# Side-chain changes in a minibinder against an FMN reductase-like protein

The target was an NADPH-dependent FMN reductase-like domain-containing protein from Bacillota. Its binding site spanned a short strand and the neighboring helices and loops, forming a largely hydrophobic surface bordered by charged and polar side chains.

Target sequence: MKILVINCSGRAENNTKFIYYNILKKLEISEKLEFDIISLYDIYEKLPDYLTIFGRYKCILWLTPEYNRSYSSNVKYFIENLGVENFYGKINGIISTSIGPSSRCGLNEFANLLFSMDTLVIPPGIEYNYLLEIDENTINRIKVLLKNLKFFYLKLL

The starting design was an 87-residue minibinder that met this surface with its first and second helices.

Starting sequence: PSEEEIEEKKALWQLIKGILRFAQRNFDDEATDFDFQVIIKVLEKKKTLLSKVEFLAEFLKIMLDGKAAGLEQEEIVKKLRELSKKV

Folding the sequences together gives this model.
């Protein structure tokens, strides 16, 4: 099972990469998953390529930093160019990130955006604070999200 | 696939979306996780698309009626737990 990870940061160097390389990639063998990644920092230059890549996956995992209690302009631009038709039959997970105590506002706003695209958002949504040590609870919730995505892919898709 | 099967799959997709969207907007994480586990159980244990659709339609109806009646999350969840025993 392949999952497309989308790093929604507006910066080439960003803390969101940490989740991918230090958590997700290390879970591939134990969870029997395969992750591919695109990064939206260069979306204006790479839009046609990223639209094509997106179309190849049924399961998407969004790594979305909270900007001004919402999602980034880069991910909004990407989703508007995808359109509703590119979301049919896809399932989505969300890991929302911040340097503050909560990224729940960004998580909720992004989930609402995805639900408007006629697609499924699979719980749990994950909040990750870059200023705290990653704890076992956060890793376990990520594992639950991955297992839920896997189950739903196998049973519905 | 028959036209009936296509319509039932579309209905199933829309019901799952409605339940998860409702939970995202109105429920905390624990209640949302419960709703998702019920969806999983329905997908595993109900044998036909129609039976899955009928169950989840009632599940969503309880959510929507409860919200319209101004019920607290705990009361809505209590009704959903009662229905889930029939899976």
């Amino acid at each position: 099972m392949k999952i497309l990870v989308i790093n929604c940061s507006g910066r080439a160097e960003n803390n969101t990469k940490f989740i991918y390389y230090n958590i997700l990639k290390k879970l591939e063998i134990s969870e029997k998953l395969e992750f591919d990644i695109i990064s939206l920092y260069d979306i204006y230059e790479k839009l046609p390529d990223y639209l094509t890549i997106f179309g190849r996956y049924k399961c998407i995992l969004w790594l979305t930093p909270e900007y001004n209690r919402s999602y980034s302009s880069n991910v909004k631009y990407f989703i508007e160019n995808l359109g509703v038709e590119n979301f049919y039959g896809k399932i989505n997970g969300i890991i929302s990130t911040s340097i503050g105590p909560s990224s729940r506002c960004g998580l909720n706003e992004f989930a609402n955006l995805l639900f408007s695209m006629d697609t499924l958002v699979i719980p749990p949504g994950i909040e990750y604070n870059y200023l705290l040590e990653i704890d076992e609870n956060t890793i376990n919730r990520i594992k639950v999200l991955l297992k839920n995505l896997k189950f739903f892919y196998l049973k519905l898709l | 696939p028959s036209e009936e099967e296509i319509e039932e799959k579309k209905a199933l997709w829309q019901l799952i979306k409605g339940i998860l969207r409702f939970a995202q907007r109105n429920f905390d994480d624990e209640a949302t996780d419960f709703d998702f586990q019920v969806i999983i159980k329905v997908l595993e244990k109900k044998k036909t698309l129609l039976s899955k659709v009928e169950f989840l339609a009632e599940f969503l109806k309880i959510m929507l009626d409860g919200k319209a009646a101004g019920l607290e999350q705990e009361e809505i969840v209590k009704k959903l737990r009662e229905l889930s025993k029939k899976v």

Every complex described here was a computed model, and every outcome was a prediction rather than a measurement. Each variant was made from the best design so far, the incumbent, and compared with it. In what follows, residues numbered 88 or higher belong to the target, and the rest belong to the binder.

## Glu44 to Asn

Changing Glu44 to Asn, on the binder's second helix, was predicted to be neutral. Glutamate had rested against the target's Phe151, and asparagine kept that contact while adding a hydrogen bond to Lys155. An exposed hydrogen bond competes with water, which may be why it brought no clear benefit. The starting design remained the incumbent.

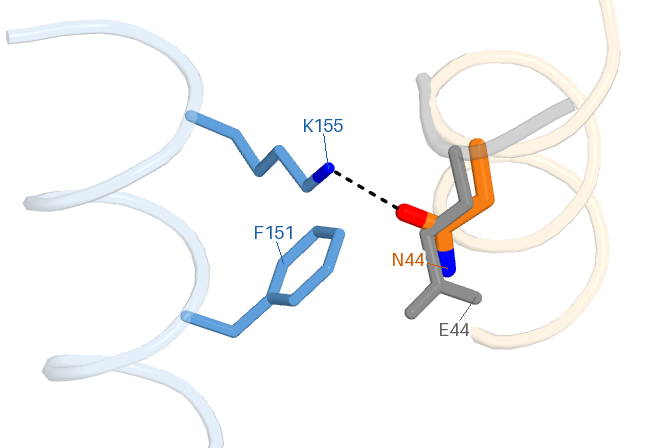
Glu44 to Asn, with the old side chain in gray, the new one in orange, and the target's Phe151 and Lys155 in blue. Throughout, dashed lines are the polar contacts of just the one model drawn; some don't hold up in repeat predictions, and the text doesn't count them.

## Lys17 to Gln

On the first helix, Lys17 to Gln scored about level with the incumbent. Lysine had lain along the target's Phe115 and Leu120 and formed a salt bridge with Asp118. Glutamine preserved the hydrophobic contacts but lost the bridge, and the binder's Gln14 also let go of Asp118. A new hydrogen bond from Gln17 to the Phe115 backbone may have compensated. Lysine stayed.

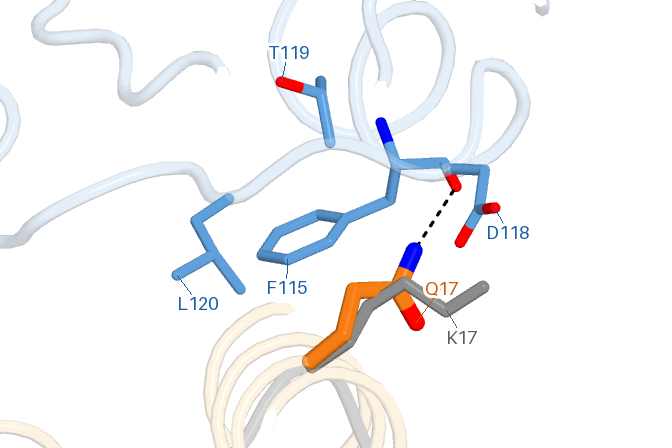
Lys17 to Gln, beside the target's Phe115, Asp118 and Leu120.

## Arg25 to Asn

The variant carrying Arg25 to Asn, further along the first helix, was predicted to bind better. Arginine had only grazed the target's Asn112, whereas asparagine formed a hydrogen bond with it. The binder's Trp13 also gained contact with Lys90. A short amide plausibly suited this polar neighbor better than a long, flexible, charged side chain. This variant became the incumbent.

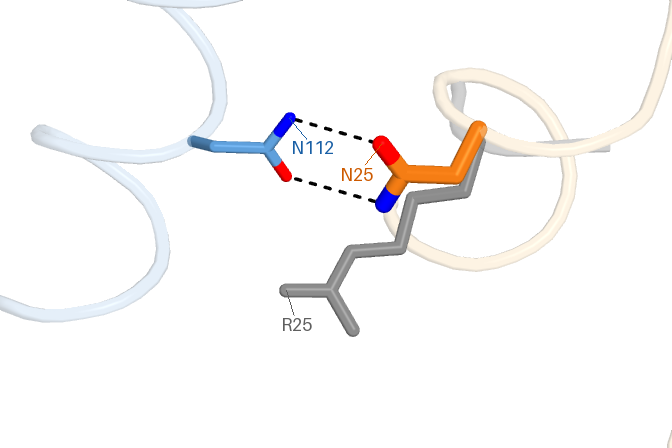
Arg25 to Asn, beside the target's Asn112.

## Trp13 to Phe

Trp13 to Phe, on the first helix, was expected to reduce affinity. The broad indole had reached the target's Tyr88, Gly89, Lys90, Thr119, Leu120 and Leu156. Phenylalanine retained only Thr119 and Leu120, and the binder's Ile16 lost touch with Leu156. The smaller ring apparently could not span this patch, so tryptophan was kept.

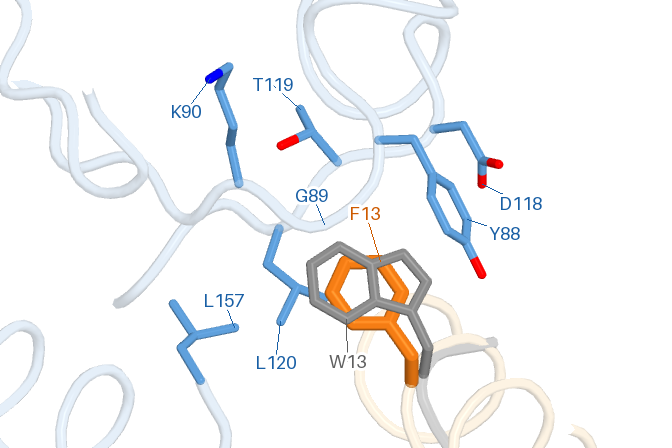
Trp13 to Phe, among the target's Tyr88, Gly89, Lys90, Thr119 and Leu120.

## Arg21 to Ile

Changing Arg21 to Ile, also on the first helix, gave a variant that scored below the incumbent and was set aside. Either side chain leaned on the target's Phe115, but with isoleucine the binder's Trp13 lost Lys90 and Lys17 fitted less closely against Asp118. Arginine's flat, charged tip can pair favorably with an aromatic ring, something a branched hydrocarbon may not have replaced.

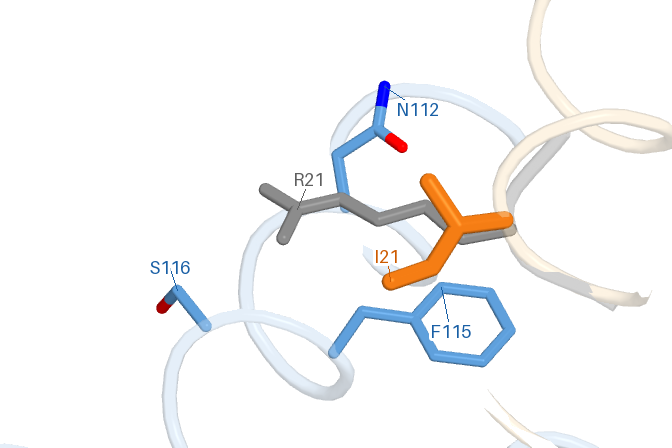
Arg21 to Ile, near the target's Asn112, Phe115 and Ser116.

## Asp29 to Ala

On the second helix, Asp29 to Ala was predicted to be deleterious. Aspartate had formed salt bridges with the target's Arg104 and Arg141, while alanine found no lasting partner. The bridge from the binder's Asp33 to Arg141 disappeared too. This positively charged edge of the site seemed to need an opposing charge, and aspartate stayed.

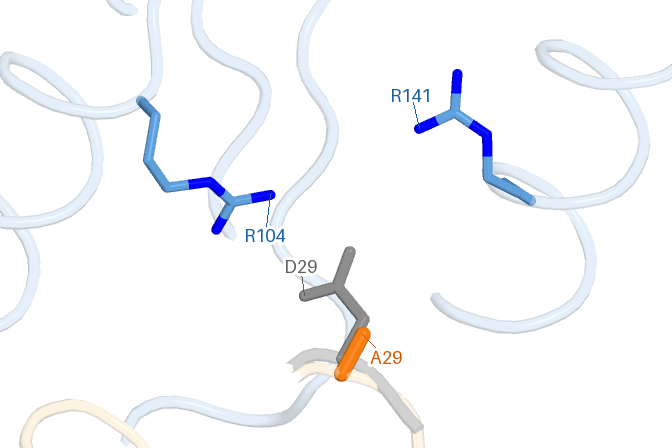
Asp29 to Ala, with the target's Arg104 and Arg141.

## Leu20 to Ala

With Leu20 changed to Ala, the design was predicted to bind worse. Leucine had extended from the first helix to the target's Phe115 and Pro123, but alanine reached only Phe115. Among other shifts, the binder's Phe36 lost Ile122 and Gln14 lost its hydrogen bond to Asp118. A methyl group probably left the hydrophobic center underfilled, and the change was dropped.

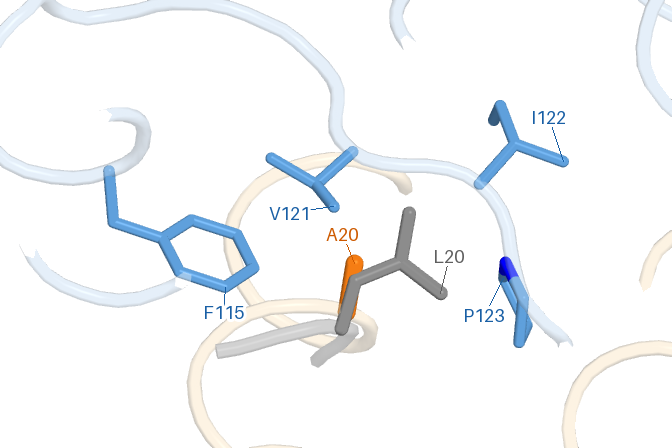
Leu20 to Ala, facing the target's Phe115, Val121, Ile122 and Pro123.

## Leu20 to His

Leu20 to His scored far below the incumbent. Histidine kept leucine's partners and even formed a hydrogen bond to the backbone of the target's Val121, although the binder's Trp13, Lys17 and Thr32 each lost some contact. The likely cost was burying a polar ring in hydrophobic surroundings, which the new bond could not repay. Leucine was retained.

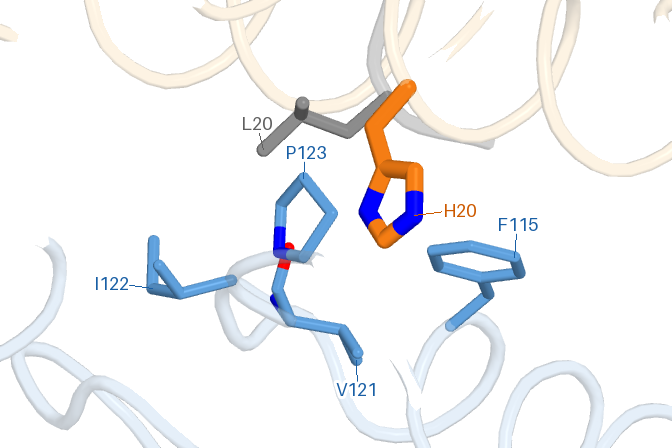
Leu20 to His, with the target's Phe115, Val121, Ile122 and Pro123.

## Arg21 to Leu

Changing Arg21 to Leu was expected to reduce affinity, and it was not carried forward. Leucine, like arginine, touched the target's Phe115, while the binder's Asp33 lost its salt bridge to Arg141. The local contacts did not explain the outcome, but together with isoleucine it suggested that hydrophobic contact alone was insufficient here.

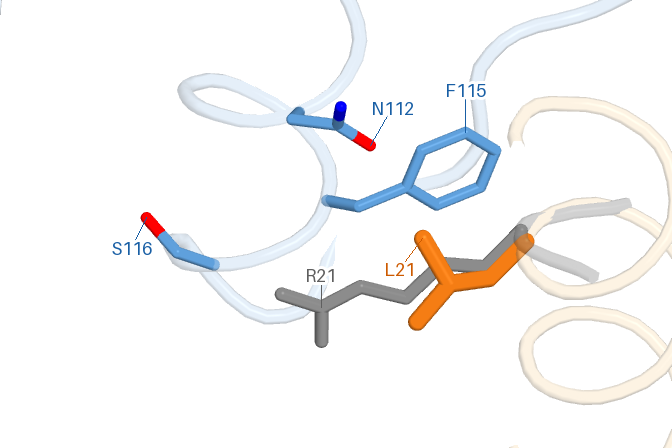
Arg21 to Leu, near the target's Asn112, Phe115 and Ser116.

## Asp29 to Ser

The Asp29 to Ser variant was predicted to bind worse. Serine gave up the salt bridges to the target's Arg104 and Arg141 and made no stable contact in their place. Since no other contacts changed, this pointed more directly than alanine had to the value of aspartate's charge and reach. The incumbent stood.

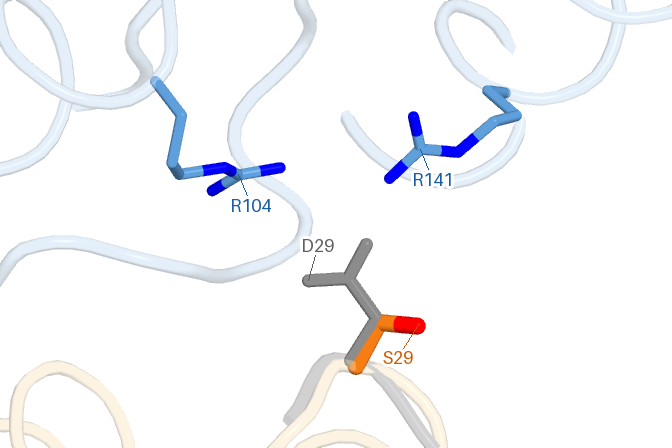
Asp29 to Ser, with the target's Arg104 and Arg141.

## Leu43 to Asp

Leu43 to Asp, on the second helix, was predicted to be deleterious. Leucine had nestled against the target's Phe151 and Phe152, whereas aspartate touched Leu156 instead. The binder's Ile39 also lost Phe152, Ile16 lost Leu156, and Trp13 lost Lys90. A carboxylate is costly to strip of water and was probably a poor match for this aromatic patch. Leucine stayed.

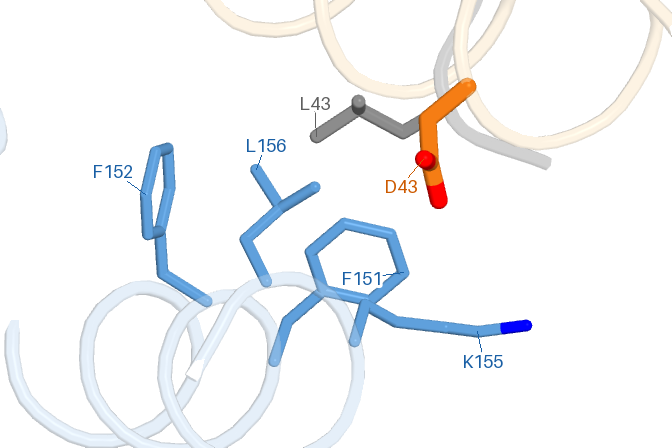
Leu43 to Asp, beside the target's Phe151, Phe152, Lys155 and Leu156.

## Leu20 to Phe

Changing Leu20 to Phe produced a variant that scored below the incumbent and was not kept. The ring held on to the target's Phe115 and Pro123 and extended to Ile122 and Phe152, but the binder's Phe36 lost its own contact with Ile122. The added bulk may have crowded its neighbors, so that touching more of the target did not mean fitting it better.

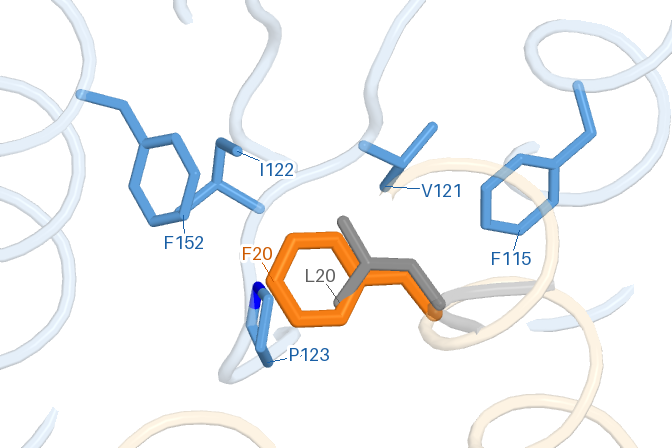
Leu20 to Phe, among the target's Phe115, Ile122, Pro123 and Phe152.

## Leu20 to Pro

Leu20 to Pro was expected to reduce affinity sharply. Proline kept contact with the target's Pro123 but lost Phe115. The binder's Trp13 and Gln14 also lost contacts, while Gln24 and Ile40 gained some. Proline lacks the backbone hydrogen that a helix relies on, so it probably disturbed the first helix as well as removing leucine's bulk. The incumbent was unchanged.

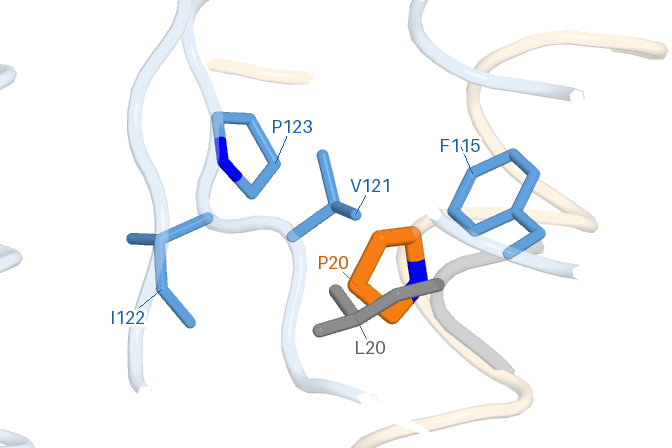
Leu20 to Pro, facing the target's Phe115, Val121, Ile122 and Pro123.

## Arg21 to Val

With Arg21 changed to Val, the design was predicted to bind worse. Valine still met the target's Phe115, but as with isoleucine, the binder's Trp13 lost Lys90 and Lys17 sat less closely against Asp118. Every aliphatic replacement had fallen short, suggesting that arginine's length or charge mattered, and it remained in place.

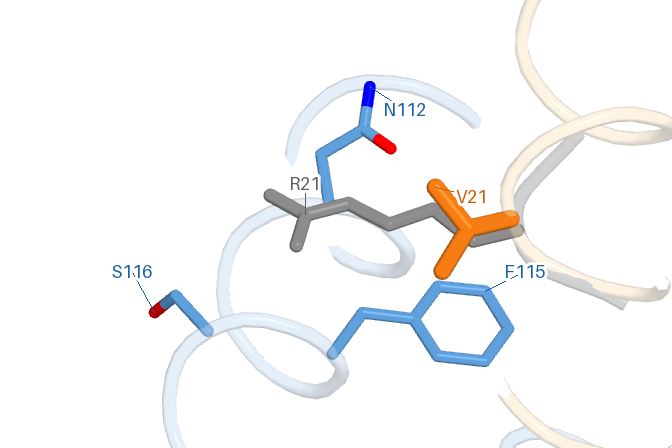
Arg21 to Val, near the target's Asn112, Phe115 and Ser116.

## Lys17 to Ser

Lys17 to Ser scored below the incumbent. Serine merely brushed the target's Phe115, Thr119 and Leu120, and both the salt bridge to Asp118 and Gln14's hydrogen bond to it vanished. Glutamine had lost those same polar links with no clear predicted penalty, so serine's short reach was the likelier problem. Lysine was kept.

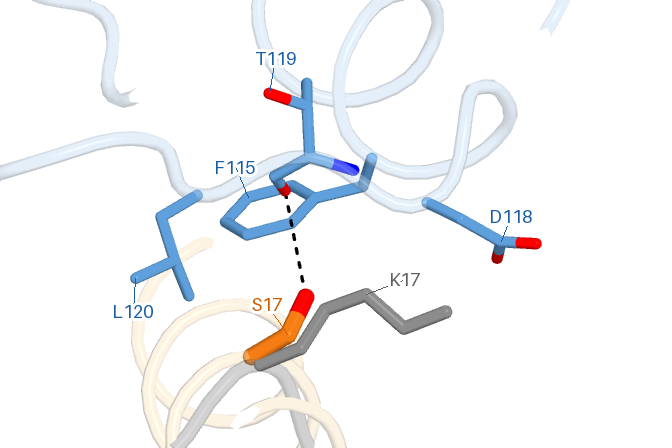
Lys17 to Ser, beside the target's Phe115, Asp118, Thr119 and Leu120.

## Phe36 to Thr

On the second helix, Phe36 to Thr was predicted to be beneficial. Phenylalanine had pressed against the target's Ile122, Pro123, Asn148 and Phe152, while threonine only skimmed that surface. Further along the helix, however, the binder's Ile40 gained Phe152 and Leu43 gained Leu156. On the first helix, Trp13 lost Tyr88 and Ile16 lost Phe152.

One possible reading was that the large ring had kept the second helix from settling against the target, though the contacts alone did not establish this. The variant, which also carried Asn25, became the incumbent.

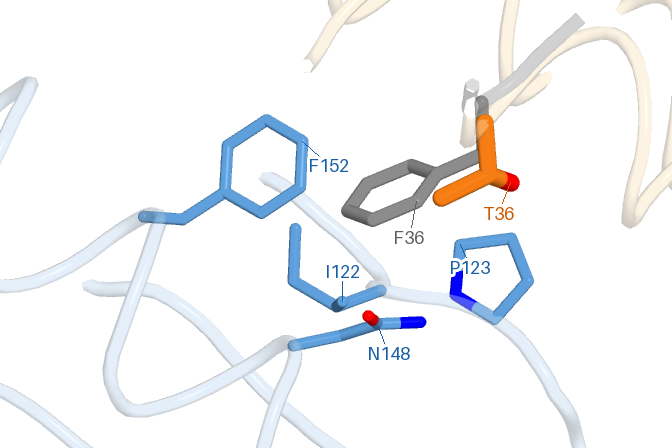
Phe36 to Thr, among the target's Ile122, Pro123, Asn148 and Phe152.

## Thr32 to Ile

Thr32 to Ile, one helical turn away, was predicted to be neutral. Both side chains rested on the target's Pro123, and no other contacts shifted. The extra hydrophobic surface apparently found nothing new to cover, so threonine stayed.

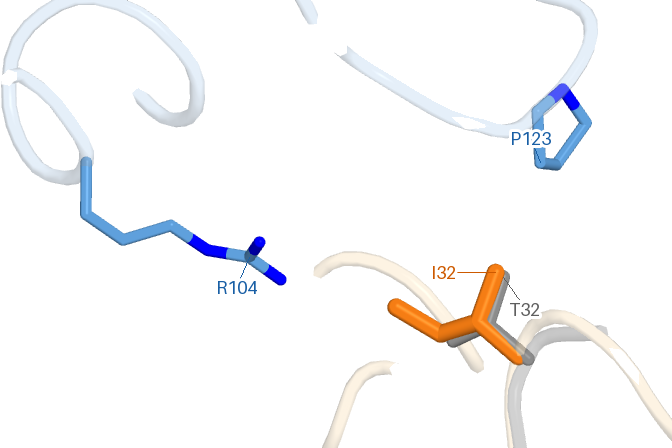
Thr32 to Ile, near the target's Arg104 and Pro123.

## Asp29 to Glu

Changing Asp29 to Glu was expected to leave affinity about the same. In this incumbent, aspartate formed a salt bridge only with the target's Arg104, while glutamate reached Arg141 as well. The binder's Asp33 already paired with Arg141, which may have limited the value of another bridge. Either acid seemed to serve, and aspartate was retained.

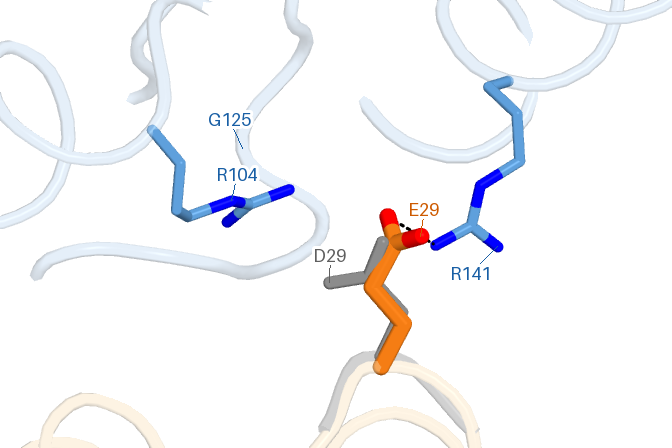
Asp29 to Glu, with the target's Arg104, Gly125 and Arg141.

## The resulting design and what the target favored

The best design overall combined Arg25 to Asn with Phe36 to Thr, and it was predicted to bind far better than the start, with a confidently modeled interface.

Final sequence: PSEEEIEEKKALWQLIKGILRFAQNNFDDEATDFDTQVIIKVLEKKKTLLSKVEFLAEFLKIMLDGKAAGLEQEEIVKKLRELSKKV

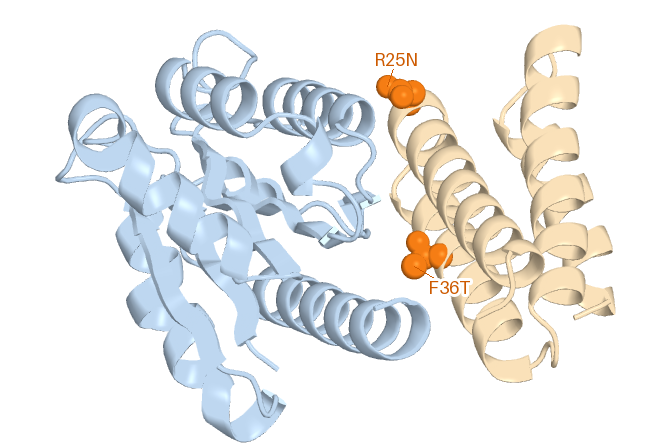
The whole final complex, with the target in pale blue, the binder in pale orange, and the changed side chains, Asn25 and Thr36, as orange spheres.

On the binder's first helix, the predictions favored a broad tryptophan at position 13 and a medium-sized hydrophobic leucine at 20, against the target's Phe115 and Pro123. Position 17 called for enough length to lie along Phe115 and Leu120, which lysine or glutamine supplied. Arginine was preferred at 21, and asparagine at 25, within hydrogen-bonding reach of the target's Asn112.

On the second helix, they favored an acid at 29, facing the target's Arg104 and Arg141, a compact threonine over phenylalanine at 36, and leucine at 43, which joined Ile39 and Ile40 in covering the patch around Phe151 and Phe152. Positions 32 and 44 tolerated the alternatives tried.

The predictions argued most strongly against histidine or proline at 20, and also against alanine or phenylalanine there. They likewise disfavored a smaller ring at 13, serine at 17, aliphatic side chains at 21, loss of the charge at 29, and an acid at 43. Overall, they favored side chains matched in size and polarity to their patch of the target over those that simply made more contacts.